The target is a UPF0033 domain-containing protein from Rhodospirillales, possibly just one domain of it. The site is a helix face mixing greasy and charged side chains, beside a strand near the N-terminus, and the binder is a nanobody.

Target sequence: MTIEKKHFLDITADVCPMTFVKTRLLIEKMSSGENAEIRLVGAEPIENVPASVRELGHTVLKIEPEEQDSKSGDNIVHLLTIHKN

Starting nanobody: QVQLVESGGGSVQAGGSLRLSCAASGSTDSIDMMGWFRQAPGKEREGVAALLIGSGFKYYANSVKGRFTVSLDNAKNTVYLQMNSLKPEDTALYYCAALSFEGFEGYSGNDYNYWGQGTQVTVSA

Backbone model:
């Protein structure tokens, strides 16, 4: 997990539209070929932030619960890993 | 070190228009985003519009798309919110906010670096 910490954004305290705004600002500060990790929570961000990343032309590498012993659900913090094309 | 002063609030009838201004002063050269938030009585503060300084990209909440426009006058360090076709549900205290990031590690999503004091907008039916 240490390699992906070069770019990190925590939006667990945000709701739309700030989740999208901050995600886009992160991507604008990245260089092509770099990865970023984004912490998020809630049904809406879990569905829509990855969709927004893809719509901007970038790649979602994975999205998974932050802790392995956590039960599934939208109240569980997820880590989204993205790649800037 | 960045100060934000809002102006332009007031009372209008539904269907009317207002233009809010937010003048930024101080160390403004590192600001990445300027935007507008609002809070109605008994509700949580919500984002309304944002402008990304580097790219010029503009974002709007769905409830205001097509009615509100955010813009920037670089010469005056002033961001504007043009509010058209106002509805009673737009009644709120409107805040200017500015966001500056020196690296993305540890960024917390609820904390914006700078906030104005707010300007009241009241829309009567």
């Amino acid at each position: 997990m240490t390699i992906e910490k070069k770019h990190f954004l925590d939006i667990t305290a945000d709701v739309c539209p700030m989740t999208f705004v901050k995600t886009r600002l992160l991507i604008e500060k990245m260089s092509s070929g770099e990865n970023a990790e984004i912490r998020l929570v809630g049904a809406e961000p879990i569905e829509n932030v990855p969709a927004s990343v893809r719509e901007l032309g970038h790649t979602v590498l994975k999205i998974e619960p932050e802790e392995q012993d956590s039960k599934s659900g939208d109240n569980i913090v997820h880590l989204l890993t993205i790649h800037k094309n | 070190q960045v100060q934000l002063v809002e102006s332009g609030g007031g009372s209008v009838q539904a269907g009317g228009s207002l233009r809010l201004s937010c003048a930024a002063s101080g160390s403004t050269d590192s600001i990445d985003m300027m935007g507008w938030f609002r809070q109605a009585p008994g509700k949580e503060r919500e984002g309304v519009a944002a402008l990304l300084i580097g790219s010029g990209f503009k974002y709007y909440a769905n409830s205001v798309k097509g009615r509100f426009t955010v813009s920037l006058d670089n010469a005056k360090n002033t961001v504007y919110l043009q509010m058209n076709s106002l509805k009673p549900e737009d009644t709120a205290l409107y805040y200017c906010a500015a966001l500056s990031f020196e690296g993305f590690e540890g960024y917390s999503g609820n904390d914006y670096n700078y906030w104005g004091q707010g300007t009241q907008v009241t829309v009567s039916a």

Numbering runs sequentially along each chain, with no antibody scheme. All structures and binding effects here are computed and still need testing at the bench. Each step makes swaps in the best binder so far, called the template.

## Step 1: Y107G + G109V

In CDR3, Y107 only grazes target D10, and G109 has no steady partner. The binder with both swaps should bind more avidly than the starting design. The pose shifts: G107 makes backbone hydrogen bonds with target K6 and F8, while V109 makes one with F8 and rests on L9. Binder D111 also gains a salt bridge to target K22. Pairing with the strand's edge probably helps, and both swaps carry forward.

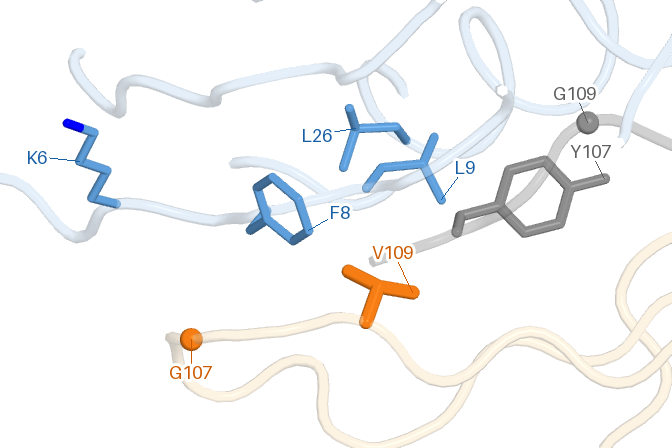
Y107G + G109V near target K6, F8 and L9, with the old binder laid onto the new pose, old side chains gray, new ones orange and target residues blue. The close-ups each come from a single predicted structure, whose polar contacts are dashed; a bond that most other predictions lack is treated as absent in the text.

## Step 2: L99N + G106P

In CDR3, L99 lies against target M18, K22 and L25, while G106 brushes K6 and H7. This variant is predicted to associate far less readily than the template. No reliable pose emerges. Asparagine may be too polar for that patch, or proline may constrain the loop beside the paired backbone.

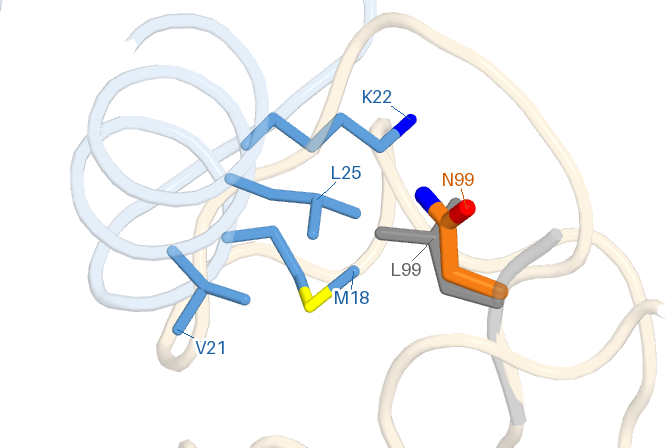
L99N laid onto the template's pose, near target M18, K22 and L25.

## Step 3: F57G + G106S + S108N

F57 in CDR2 leans on target R24; G106 and S108 skim the target strand. The modeled complex suggests these swaps loosen binding. G57 and S106 hold nothing steadily, and N108 only skims target F8. Binder Y59 picks up R24, but apparently cannot offset losses that include the ring at 57 and G107's bond to target K6.

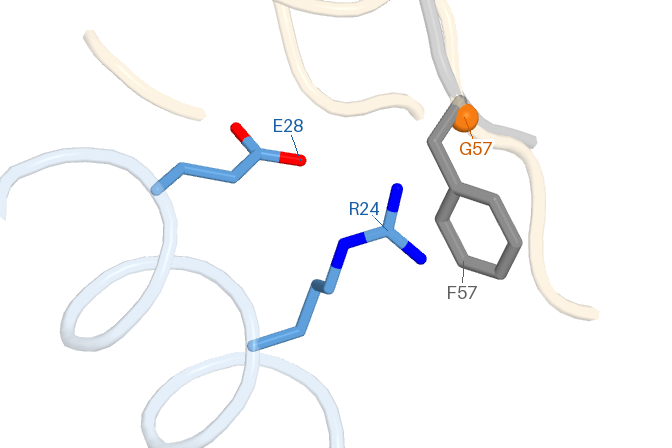
F57G near target R24 and E28.

## Step 4: L52W + F57W + L99W

L52 in CDR2 and F57 both touch target R24, and L99 covers M18, K22 and L25. This binder should bind much less avidly than the template. Its placement is uncertain, though crowding from so much added bulk against the helix is a plausible cause.

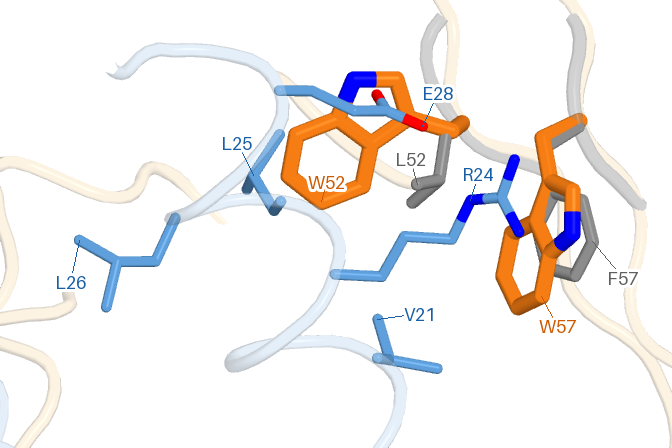
L52W + F57W laid onto the template's pose, near target V21, R24 and L25.

## Step 5: L52E + G107W + N113Y

L52 contacts target R24, G107 pairs with K6 and F8, and N113 in CDR3 hydrogen-bonds to K22. Association is expected to be far poorer than the template's. With no trustworthy pose, the cause stays open, but glutamate at 52 would put a charge near a largely greasy surface.

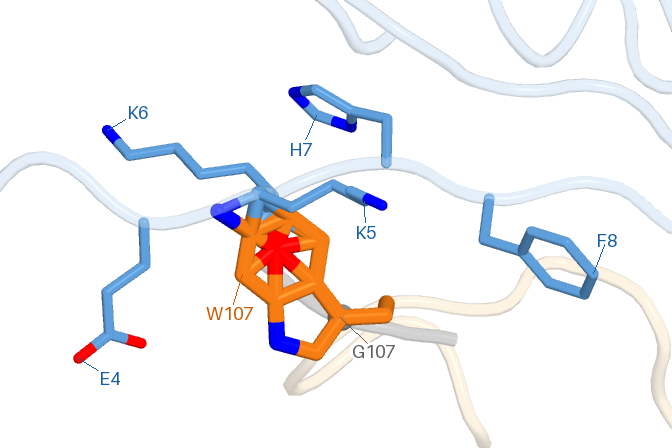
G107W near target K5, K6, H7 and F8.

## Step 6: F57Q + E105W + G107W

F57 rests on target R24, E105 in CDR3 grazes K5, and G107 pairs with the strand. The model suggests these swaps loosen binding greatly. Q57 still touches R24, W105 finds no partner, and W107 keeps the F8 bond while lying against K6. Binder F101 and V109 both lose target L9, so CDR3 may be less well seated.

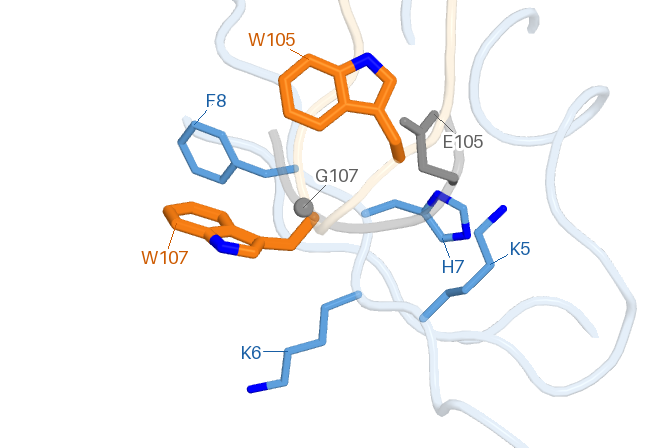
G107W + E105W near target K5, K6, H7 and F8.

## Step 7: S55A + F104P + G107S

S55 in CDR2 hydrogen-bonds to target E28, F104 in CDR3 covers H7, L26 and K29, and G107 pairs with the strand. The resulting binder should bind far less avidly than the template. It cannot be placed with confidence. Removing a hydrogen bond and a ring while stiffening CDR3 may be too much at once.

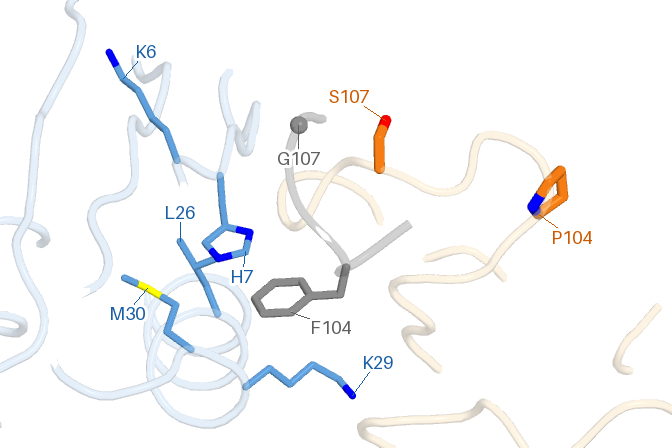
F104P + G107S laid onto the template's pose, near target K6, H7, L26 and K29.

## Step 8: L52V + Y59D + F104S

L52 touches target R24, Y59 in CDR2 touches P17, and F104 spans H7, L26 and K29. The variant is computed to associate much less readily than the template. In a shifted pose, V52 meets L25, D59 stays by P17 and S104 loses contact. All three side chains shrink, so lost hydrophobic coverage is a likely reason.

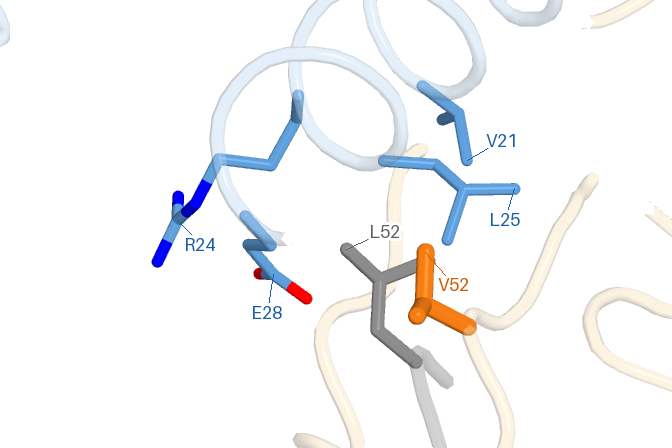
L52V near target V21, R24 and L25.

## Step 9: G54R + F57E + D111E

G54 in CDR2 has no steady partner, F57 leans on target R24, and D111 bridges to K22 while sitting near the like-charged D14. The modeled complex suggests these swaps tighten binding. R54 forms a salt bridge with target E28, albeit close to K29. E57 both lies along R24 and pairs with its charge, and the longer E111 does the same with K22, with no D14 repulsion evident. Better charge matching probably explains the gain, and all three carry forward.

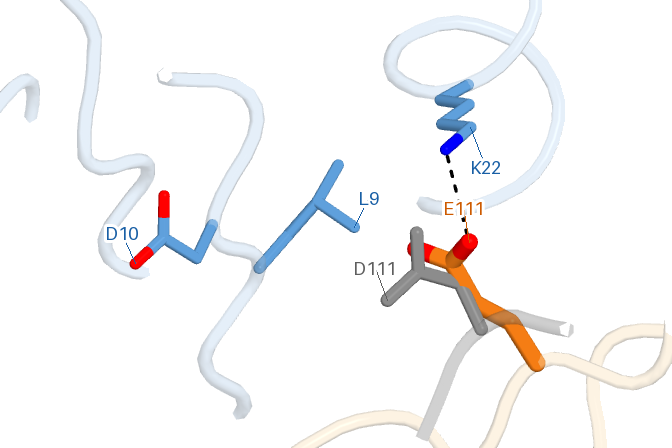
D111E near target L9, D10 and K22.

## Step 10: G103L + F104T + Y112K

In CDR3, G103 and Y112 have no steady contacts, while F104 covers target H7, L26 and K29. This binder should bind more avidly than the template. L103 settles against target H7, K29 and M30, whereas T104 and K112 stay free. Binder F101 gains a backbone hydrogen bond to K29, though G107 and V109 each lose one to the strand. Leucine seems to take over the ring's job from next door, but no swap is tested alone. All three join the template.

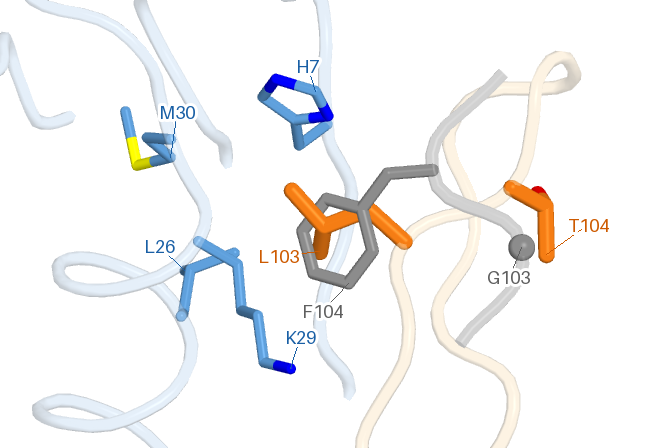
F104T + G103L near target H7, L26, K29 and M30.

## Step 11: E57F + G107Y + E111D

These swaps restore starting residues where E57 bridges to target R24, G107 bonds to F8 and E111 bridges to K22. The variant is predicted to associate less readily than the template. F57 touches F20 and R24 but cannot pair charges, and D111 keeps its bridge without lying along K22. Y107 keeps the F8 bond and adds contact with K5, K6 and H7, so losing the glutamates looks the likelier cause.

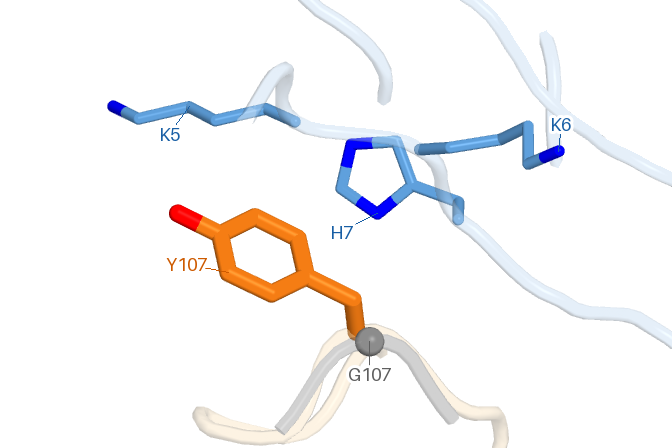
G107Y near target K5, K6 and H7.

## Step 12: D32W + L52M + F101Q

D32 in CDR1 touches target L25 and bridges to K29, L52 covers V21, R24 and L25, and F101 in CDR3 nestles among L9, K22, L25 and L26. The modeling points to far looser binding than the template's. No dependable pose results, perhaps because a salt bridge and the central aromatic ring go together.

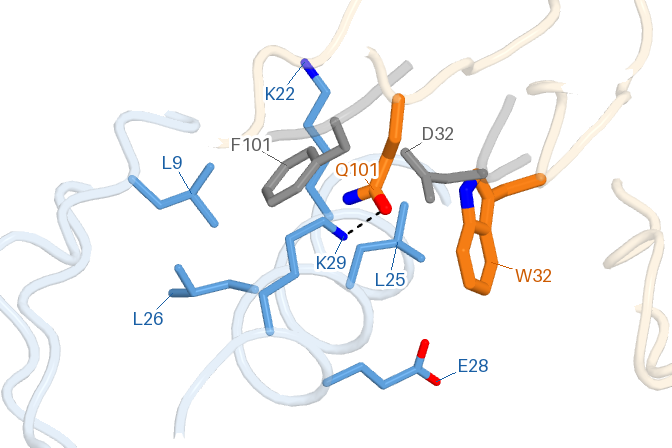
F101Q + D32W near target L9, K22, L25, L26 and K29.

## Step 13: D32N + F101L + L103K

D32 pairs with target K29, F101 sits between strand and helix, and L103 covers H7, K29 and M30. This binder should bind less avidly than the template. N32 loses the salt bridge, and L101 packs only against L25. K103 hydrogen-bonds to the K29 backbone but gives up M30 and brings its charge near target K5. Each could contribute.

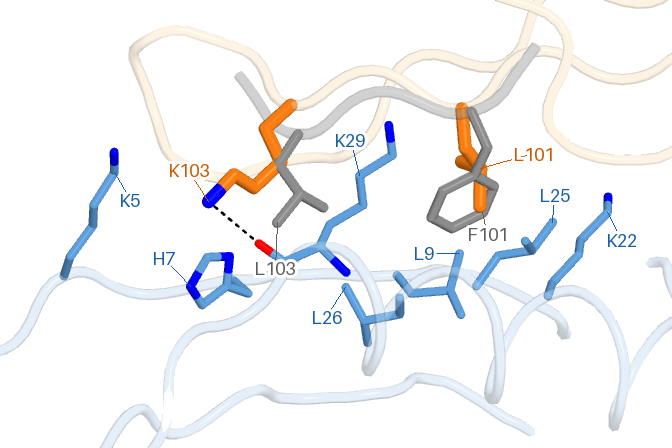
F101L + L103K near target K5, H7, L25 and K29.

## Step 14: S55D + F101Y

S55 only brushes target R24 and E28, while F101 contacts L9, K22, L25 and L26 and bonds to K29 through its backbone. The variant is expected to associate less readily than the template. D55 gains a bridge to R24, and Y101 keeps the packing but loses the K29 bond. The contacts don't clearly explain the drop, though the added hydroxyl may suit this greasy spot poorly.

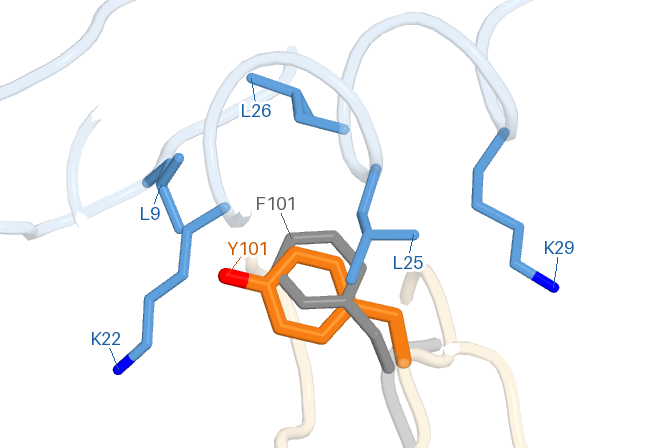
F101Y near target L9, K22, L25, L26 and K29.

## Step 15: D32Q + L103M + G107D

D32 bridges to target K29, L103 covers H7, K29 and M30, and G107 pairs with F8. The modeled complex suggests these swaps loosen binding sharply. Q32 loses the bridge, M103 reaches only K29, and D107 bonds to H7 instead of F8. Binder L52 also slips off target L25, so several anchors seem to weaken together.

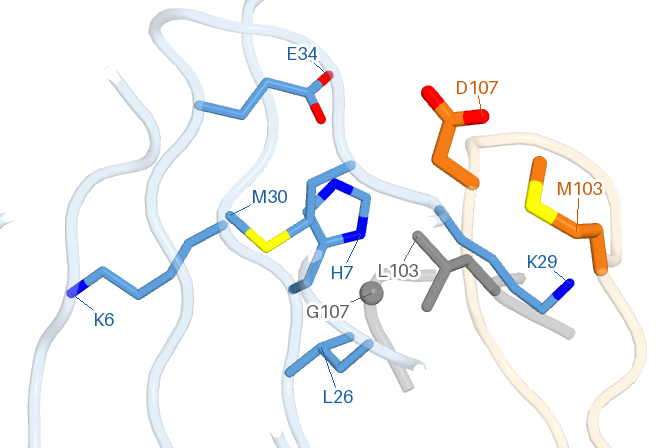
L103M + G107D near target K6, H7, K29 and M30.

## Step 16: L99M + G107Y

L99 now only grazes target M18 and L25, and G107 bonds to F8. This binder should bind about as avidly as the template, which stays unchanged. M99 touches target K22, and Y107 keeps the F8 bond while lying along K5, K6 and H7. Unless the swaps offset each other, glycine is not essential at 107, which fits blaming step 11 on the lost glutamates.

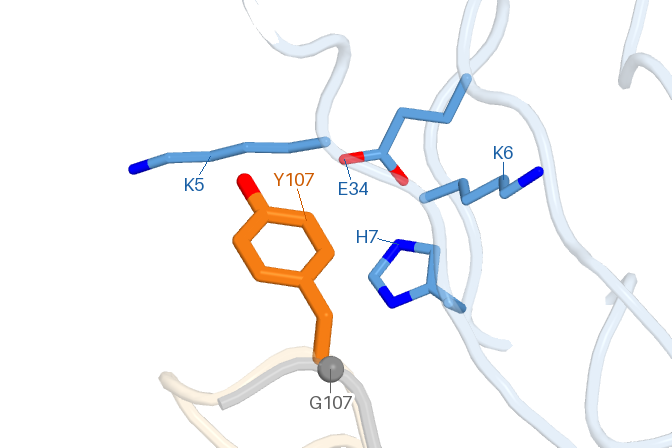
G107Y near target K5, K6 and H7.

## What this target wants

The best design comes from step 10 and is predicted to bind far better than the start, with a confidently modeled interface. It carries G54R + F57E + G103L + F104T + Y107G + G109V + D111E + Y112K.

Final nanobody: QVQLVESGGGSVQAGGSLRLSCAASGSTDSIDMMGWFRQAPGKEREGVAALLIRSGEKYYANSVKGRFTVSLDNAKNTVYLQMNSLKPEDTALYYCAALSFELTEGGSVNEKNYWGQGTQVTVSA

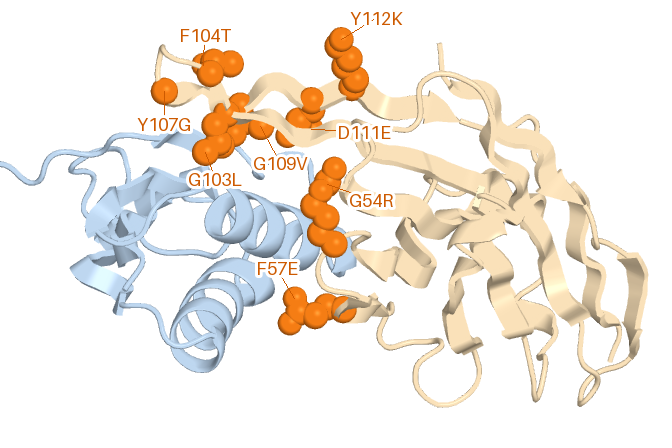
The whole final complex, target pale blue and binder pale orange, with side chains that differ from the start as orange spheres.

The predictions favor a hydrophobic center. Binder F101 sits among target L9, K22, L25 and L26, L52 and Y59 cover the helix around V21 and R24, and M33 and framework F37 meet M18. Toward the strand, they favor leucine at 103 against target H7, K29 and M30, valine at 109 on L9, and a backbone at 107 that can pair with F8, whether glycine or tyrosine.

Around that center, they favor acids facing the target's basic residues: binder D32 to K29, E57 to R24 and E111 to K22. Binder R54 is less certain, since its bridge to target E28 does not persist in the final model.

They disfavor variants that replace L52 or F101, remove the charge at 32, put proline in CDR3 or add several tryptophans. Because swaps always come in groups, these are patterns rather than verdicts on single residues.